# A minibinder on the loops of a Roseomonas DUF4326 protein

The starting design was a helical minibinder of 92 residues, set against a largely loop-built surface of a DUF4326 domain-containing protein from Roseomonas.

Target sequence: MTTTIHNLKREALRPGDVRIDRRTEFGNPFVLGRDGTRAEVIAQFEAAERARLADPKTGAARRAKVRAMHGRRLFCWCAPLPCHGNVYARLAAELVQAEGEAKP

Starting binder: SLERRKMERLYRMMDRLAELPEEEMLGHLDRIERYADTIPLEQEIKDIIRERLADARRAIRDFRLGKTGLTNKQFEEKIQEVVDRMVGKLQA

Here is the predicted structure of the unmutated complex.
């Protein structure tokens, strides 16, 4: 099961696809130039998302949403350039792995 | 920093495009371009801005020429998409 990153300009949405662009709660609030290079912006996004996932009050709900991304098509404006979608794909896989290890 | 504040203003100018009457949009894109030129941007960022401004100009010109067949409401939705794409490419 593979999570893939797609461009809203190039492909139409289907049922089950997840938008991760700026109009959704999954958007990247960091910008090139203002917040650094592409790699630096993506790293800042990952740090922020990991903090949201770990939040003692709201993290469980956030983890469920990000985990649900696993194996789905994620849609942004950036693909195929490296972006926050790649972070979500990795985090979703980590969350699925962690759940599997907790189930004996 | 001064560059951070300038980028914030540039971001707001891009978002404002969708709020303008159609006849003001091309002039606003020119203002965005001129303002971006005052910022010492990496080439990647300059290229993104140039390409997205060209896309926006094309969408507006096509609408003015009647090439799209869009209603005014559909054109407003198209411009919001153009803004979302322009800003979204900068938010990596």
């Amino acid at each position: 099961m593979t999570t893939t990153i797609h461009n809203l300009k190039r492909e139409a949405l289907r049922p089950g696809d997840v938008r991760i662009d700026r109009r959704t709660e999954f958007g990247n609030p960091f910008v090139l130039g203002r917040d650094g290079t592409r790699a630096e912006v993506i790293a800042q996004f990952e740090a922020a998302e990991r903090a949201r996932l770990a939040d003692p009050k709201t993290g469980a709900a956030r983890r469920a949403k990000v985990r649900a991304m696993h194996g789905r098509r994620l849609f942004c404006w950036c693909a195929p350039l490296p972006c926050h979608g790649n972070v979500y794909a990795r985090l979703a896989a980590e969350l699925v792995q962690a759940e599997g290890e907790a189930k004996p | 920093s001064l560059e951070r504040r300038k980028m914030e203003r540039l971001y707001r100018m891009m978002d404002r495009l969708a709020e303008l009457p159609e006849e003001e949009m091309l002039g606003h894109l020119d203002r965005i371009e001129r303002y971006a030129d005052t910022i010492p941007l990496e080439q990647e960022i300059k290229d993104i801005i140039r390409e997205r401004l060209a896309d926006a100009r094309r969408a507006i010109r096509d609408f003015r020429l009647g090439k799209t067949g869009l209603t005014n409401k559909q054109f407003e939705e198209k411009i919001q998409e153009v803004v979302d794409r322009m800003v979204g490419k900068l938010q990596a």

Every structure and effect described here was computed by prediction, not measured.

The binder's helix 1 lay along the target loop from Val31 to Asp35 and also reached target Arg22. Helix 3 met target Leu32 and Arg38. Helix 4 ran past target Lys9, Trp77, Arg22 and Arg23, ending in a short tail beside target Asn28 and His84.

## The C-terminal end and helix 3

The first step was Val83→Glu + Ala92→Tyr. Binder Val83 had only grazed target Arg22, while the terminal Ala92 rested against target Leu32 and Arg38 and hydrogen-bonded through its backbone to Asn28 and His84. The binder with both mutations was predicted to bind far less avidly than the template, the best design so far, which here was the start. It could not be placed reliably on the target. A tyrosine ring may have crowded the tail, though the two mutations were not separated.

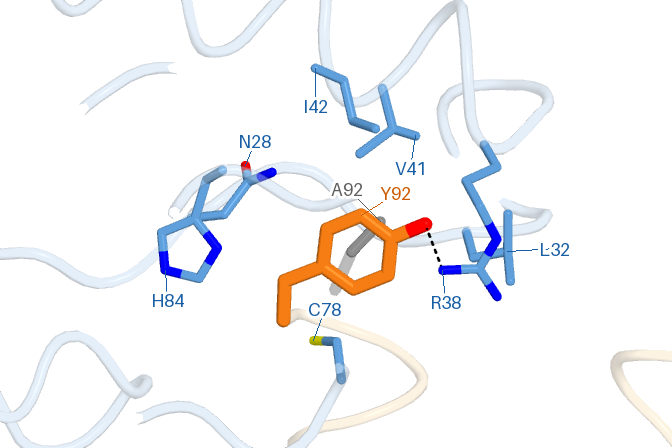
Ala92→Tyr is shown with the old side chain gray, the new one orange, and target residues including Asn28, Leu32, Arg38 and His84 blue. Only one of the repeated predictions is pictured each time, with dashes for its possible hydrogen bonds; the discussion ignores those that don't recur across predictions.

Next came Glu44→Gln + Leu90→Trp. Binder Glu44, on helix 3, had formed a salt bridge with target Arg38, and binder Leu90 had shared a main-chain hydrogen bond with target Leu32. The change sharply decreased predicted affinity, leaving no trustworthy model of the complex. Either the lost charge or the bulky indole could have been responsible.

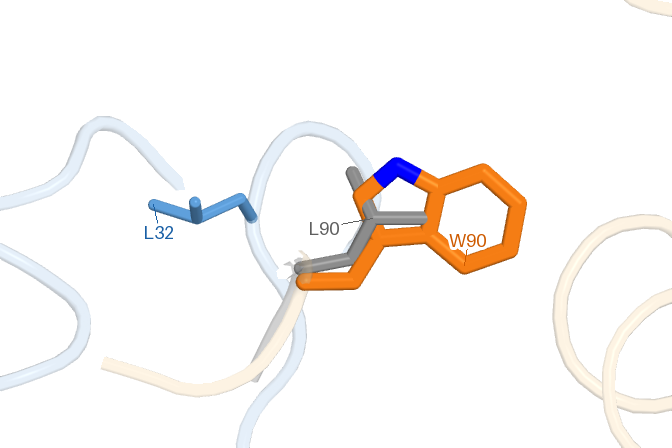
Leu90→Trp is shown beside target Leu32.

Glu44→Asp + Leu90→Tyr altered the same partners of target Arg38 and Leu32, this time keeping the negative charge. Relative to the template, the pair was expected to bind far worse, and no dependable pose emerged. An acid at position 44 was thus not enough, although aspartate's shorter reach remained a suspect alongside the aromatic ring.

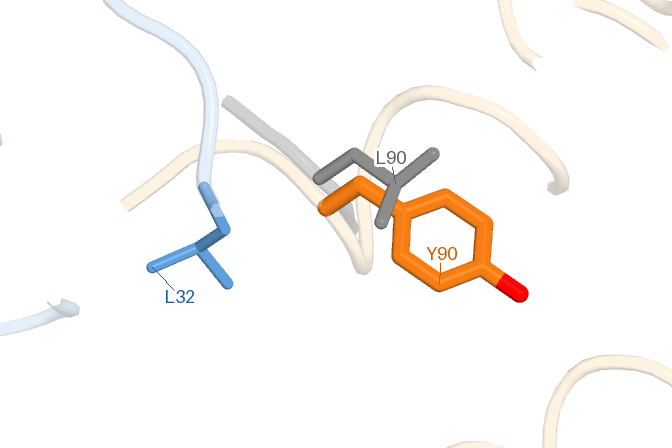
Leu90→Tyr is shown with target Leu32.

## Acids facing the target's arginines

Glu8→Asp shortened a helix 1 side chain that had leaned on target Arg34. All told, this variant bound more strongly in the prediction, and it became the template. Asp8 now made a salt bridge with Arg34, while binder Ala92 lost its backbone hydrogen bond to target Asn28. The shorter acid probably held its carboxylate in a better position to meet the guanidinium group.

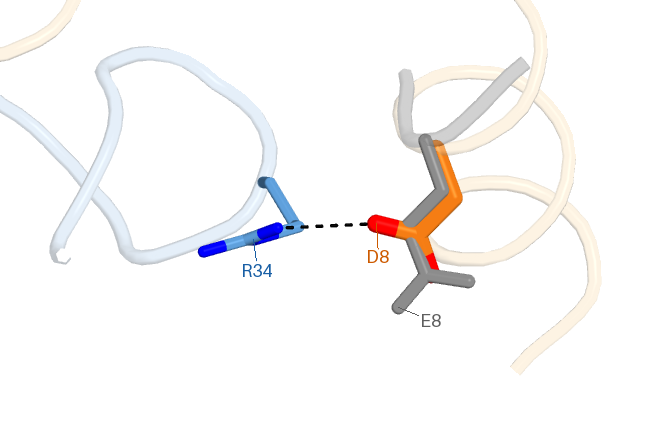
Glu8→Asp is shown next to target Arg34.

Asp84→Gln changed a helix 4 residue that had bridged target Arg22 and Arg23 and nestled against Arg23 and Trp77. This binder was computed to bind much less avidly than the template, and its position on the target became uncertain. An amide can accept hydrogen bonds but cannot offset the charge of two arginines, which likely contributed to the loss.

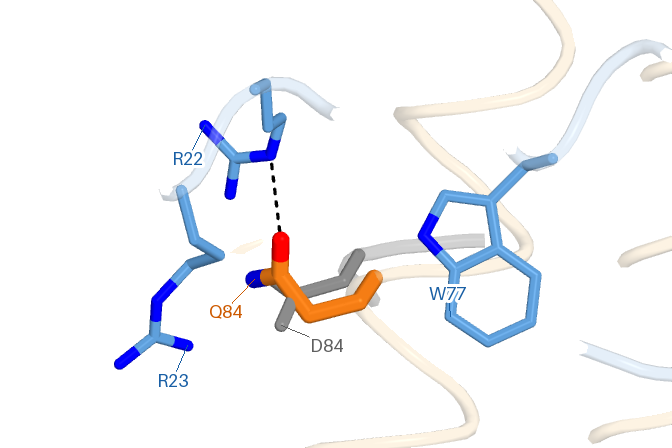
Asp84→Gln is shown among target Arg22, Arg23 and Trp77.

## Helix 4 between target Trp77 and Leu32

Lys89→Gln replaced a binder residue lying against target Trp77. The mutation increased modelled affinity and was carried forward with Asp8. Gln89 lay against the same ring, so the contacts did not explain the gain. Removing a positive charge near a basic target surface may have helped.

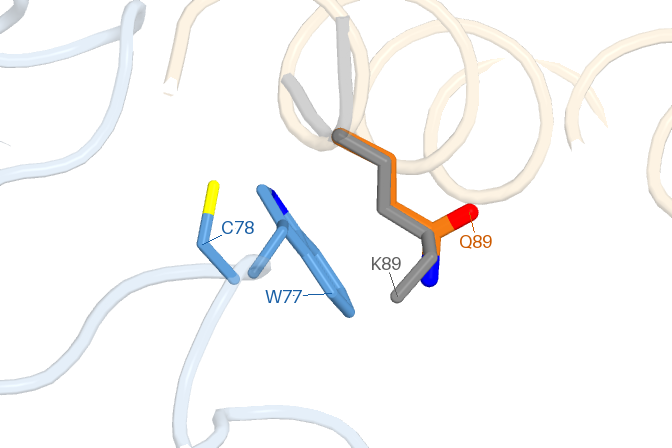
Lys89→Gln is shown with target Trp77 and Cys78.

Leu90→Arg returned to the residue whose backbone paired with that of target Leu32. Relative to the template, it was predicted to bind far worse, with no convincing docked arrangement. Although the hydrogen bond involved only main-chain atoms, the side chain evidently mattered. Leucine may have seated the helix end in a way that a long, charged residue could not, and the earlier aromatic variants were consistent with a snug fit there.

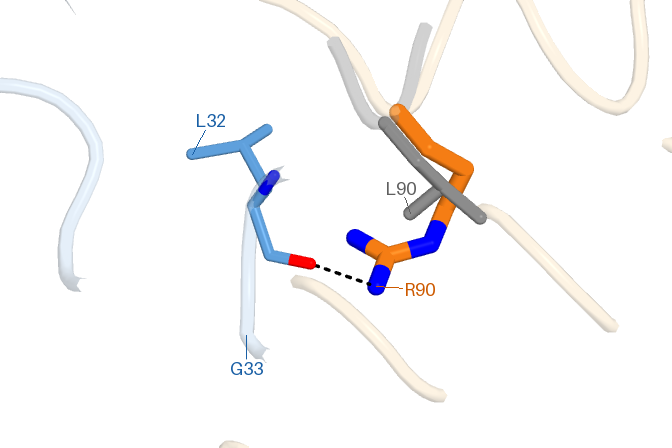
Leu90→Arg is shown beside target Leu32 and Gly33.

Arg85→His changed a binder residue that had touched target Lys9 and Trp77, holding its positive charge near the lysine's. Overall, the variant was expected to bind about the same, and the template kept its arginine. His85 retained both contacts without the close pairing of like charges, which suggested that the repulsion had cost little.

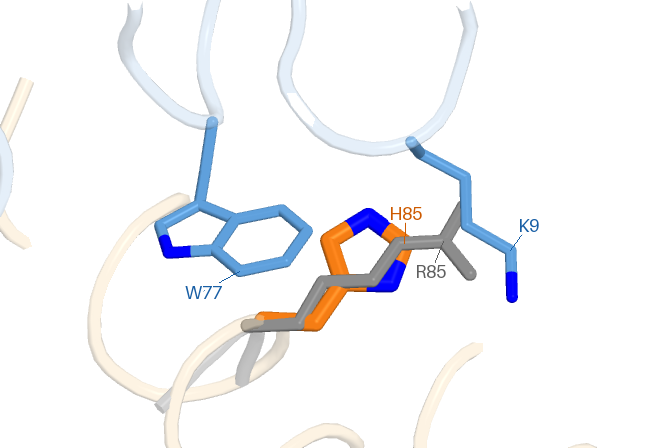
Arg85→His is shown with target Lys9 and Trp77.

Met7→Ala + Leu90→Arg trimmed a helix 1 methionine that had covered target Gly33 and Arg34, and again replaced the backbone partner of target Leu32. The resulting binder was modelled as binding far less avidly than the template and had no reliable pose. Arg90 alone had already produced such a drop, so little could be learned about Met7.

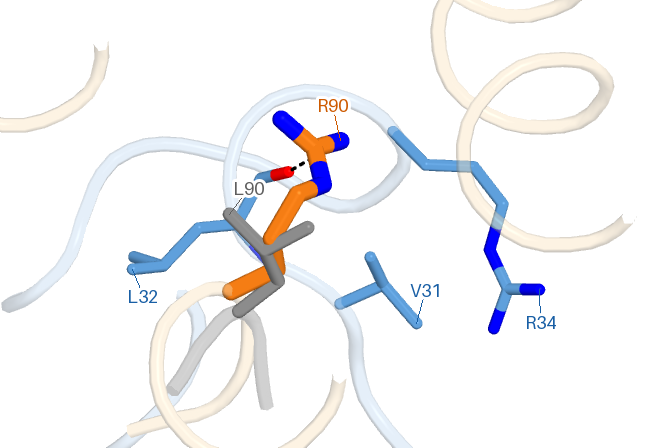
Leu90→Arg is shown near target Val31, Leu32 and Arg34.

## Around the binder's tail

The following step combined Asp84→His + Gln89→Met + Ala92→His. In the template, Asp84 paired with target Arg22 and Arg23, Gln89 touched target Trp77, and Ala92 met target Arg38 and the backbone of target His84. Together the mutations greatly decreased computed affinity, and no new contacts could be read with confidence. Loss of the acid and added bulk at the tail were both plausible causes, while methionine's part was unknown.

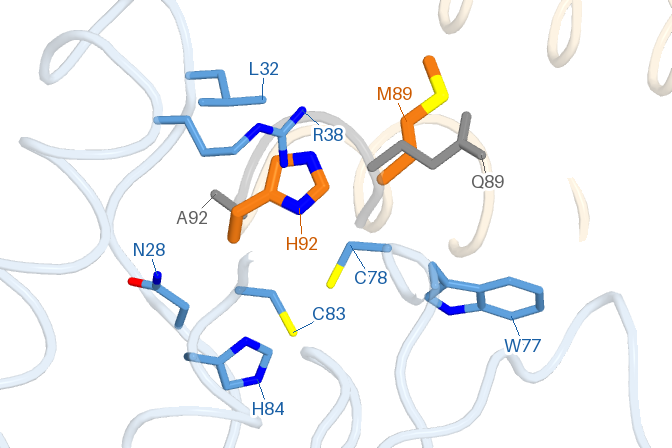
Ala92→His and Gln89→Met are shown with target residues including Asn28, Arg38, Trp77 and His84.

Ala92→Lys changed only the terminal residue, where it sat against target Arg38 and bonded to the target His84 backbone. Compared with the template, it was predicted to bind much worse, and the complex was poorly defined. Lysine may have been repelled by Arg38, but lack of room would also fit the tyrosine and histidine variants.

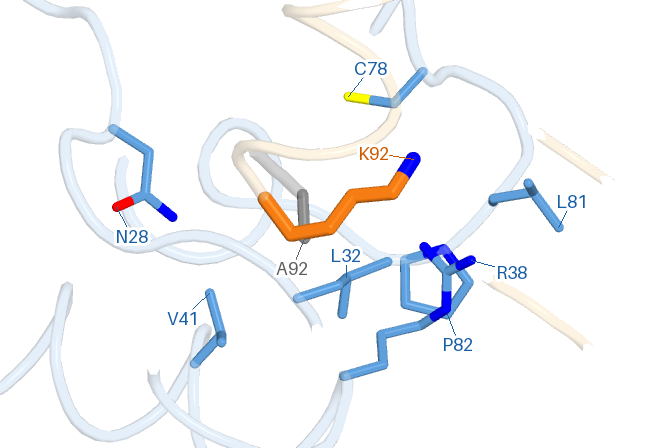
Ala92→Lys is shown amid target residues including Asn28, Leu32, Arg38 and Pro82.

Gly88→Phe + Ala92→His enlarged that same alanine along with a helix 4 glycine that had lightly brushed target Arg22, Trp77 and Cys78. All told, the variant bound far more weakly in the prediction and found no credible placement. Both small residues may have allowed a close approach to the target, though the glycine was never changed alone.

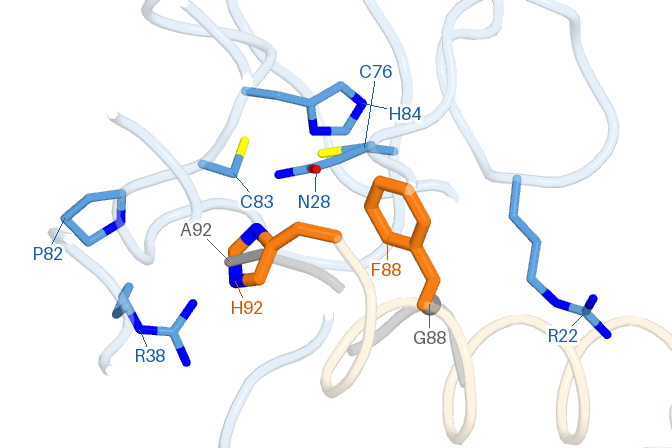
Ala92→His and Gly88→Phe are shown with target residues including Arg22, Asn28, Arg38 and His84.

## Along the target's Gly33 loop

Glu3→Lys + Ile45→Pro involved two helices. Binder Glu3 had made no lasting target contact, and binder Ile45 had rested on target Leu32. This binder was expected to bind more avidly than the template, and both mutations were kept.

Lys3 lay against target Gly33 and hydrogen-bonded to its backbone, while Pro45 stayed on Leu32. Binder Glu44 also gained contact with Leu32, and binder Gln89 bonded to the target Trp77 backbone. In exchange, binder Arg4 and Tyr11 lost hydrogen bonds to the backbones of target Arg34 and Leu32, respectively, and binder Gln91 left target Val31. The gain could have come from lysine's new reach, from proline stiffening the start of helix 3, or from both.

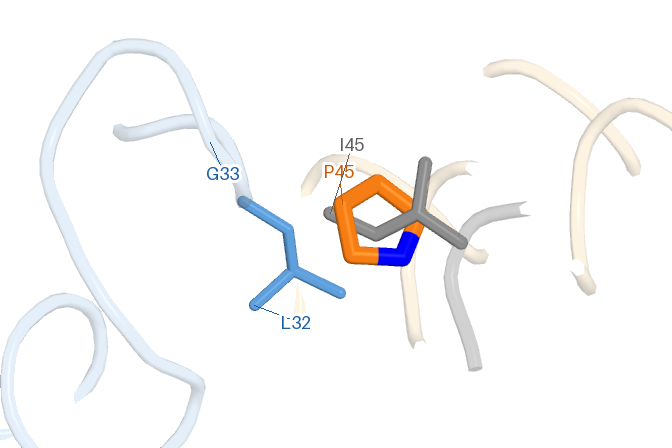
Ile45→Pro is shown beside target Leu32 and Gly33.

In Asp8→Ser + Arg9→Lys + Thr71→Ser, only the aspartate had held a steady target contact, its salt bridge with Arg34. The combination left predicted affinity essentially unaltered and was not adopted. Ser8 scarcely reached Arg34, and the other two residues still had no regular partner. The bridge therefore seemed dispensable in this setting, and the earlier gain at position 8 may have owed something to simply removing the longer glutamate.

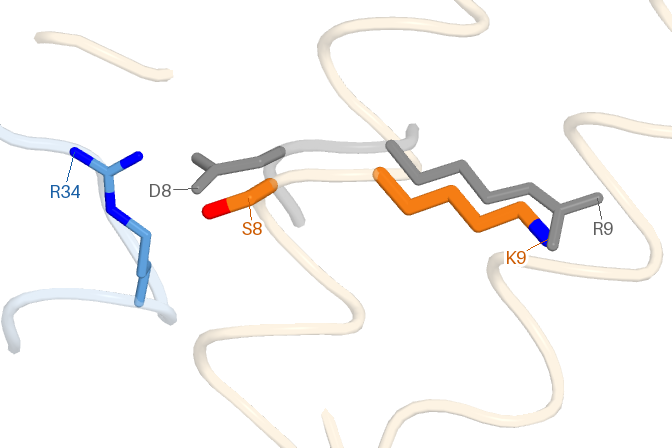
The binder's Asp8→Ser and Arg9→Lys are shown with target Arg34.

## The face toward target Arg22 and Trp77

Asp15→Glu + Arg52→Phe + Arg85→Gln came next. Binder Asp15 had paired with target Arg22, binder Arg52 had no consistent target contact, and binder Arg85 had lain against target Lys9 and Trp77. Relative to the template, the variant was computed to bind about equally well and was not carried forward.

Glu15 preserved the salt bridge, Gln85 kept both neighbours, and Phe52 stayed out of the interface. Elsewhere, binder Lys3 let go of target Gly33 as binder Pro45 reached it, among other small exchanges. The mutated positions kept their roles, which probably explained the even result.

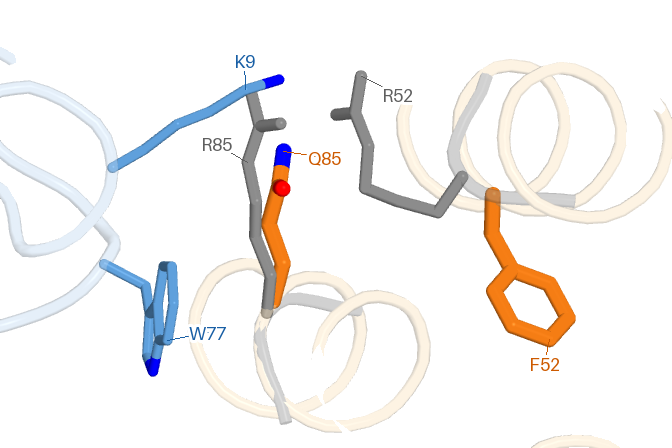
Arg85→Gln and Arg52→Phe are shown with target Lys9 and Trp77.

Tyr11→Glu + Asp84→Glu + Val87→Met spanned helices 1 and 4. Tyr11 had touched target Val31, Asp84 had bridged target Arg22 and Arg23, and Val87 had leaned on Arg22. Taken together, the variant was predicted to bind more strongly, and it became the template.

Glu11 formed a new salt bridge with Arg22, and Met87 lay along that arginine. Glu84 kept both bridges, despite approaching the like charge of target Asp21. Binder Leu41 met target Gly33 and binder Ala92 regained its bond to target Asn28, while binder Gln89 lost its hydrogen bond to target Trp77. Extra negative charge around Arg22 was an attractive explanation, but none of the three mutations was tested alone.

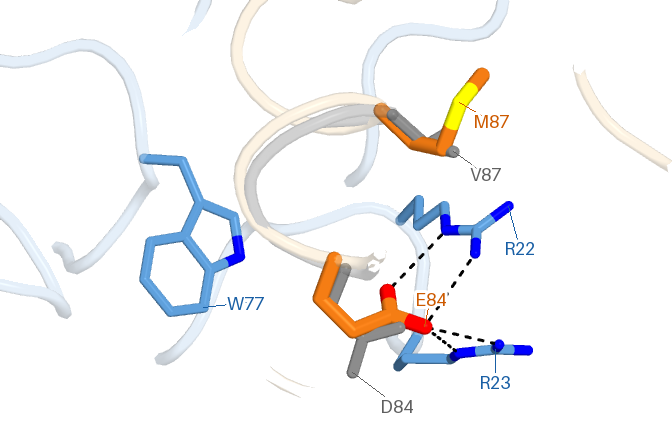
Asp84→Glu and Val87→Met are shown with target Arg22, Arg23 and Trp77.

## The interface as a whole

The highest-ranked design carried Glu3→Lys + Glu8→Asp + Tyr11→Glu + Ile45→Pro + Asp84→Glu + Val87→Met + Lys89→Gln. It was predicted to bind far better than the start, with a confidently modelled interface.

Final binder: SLKRRKMDRLERMMDRLAELPEEEMLGHLDRIERYADTIPLEQEPKDIIRERLADARRAIRDFRLGKTGLTNKQFEEKIQEVVERMMGQLQA

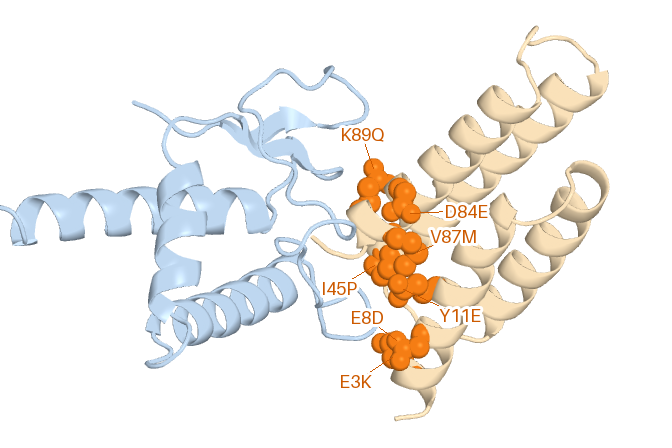
The whole final complex is shown with the target pale blue, the binder pale orange, and side chains that differ from the start as orange spheres.

The predictions favored a binder that met this target's arginines with acids. Binder position 84 served target Arg22 and Arg23 as either aspartate or glutamate. In the best design, acids at 11 and 15 and a hydrophobic side chain at 87 also surrounded Arg22, and binder Glu44 paired with target Arg38. Glutamine was preferred to lysine at 89, beside target Trp77, and binder Lys3 and Pro45 were favored as a pair along the target's Leu32 and Gly33. Position 8 accommodated short polar residues, and position 85 accepted arginine, histidine or glutamine.

At the binder's C-terminal end, where main-chain hydrogen bonds tied it to target Leu32 and His84, the predictions favored keeping leucine at 90, a small alanine at 92 and, less certainly, glycine at 88. They argued against neutralizing position 84, placing arginine or probably an aromatic ring at 90, and adding bulk to the tail.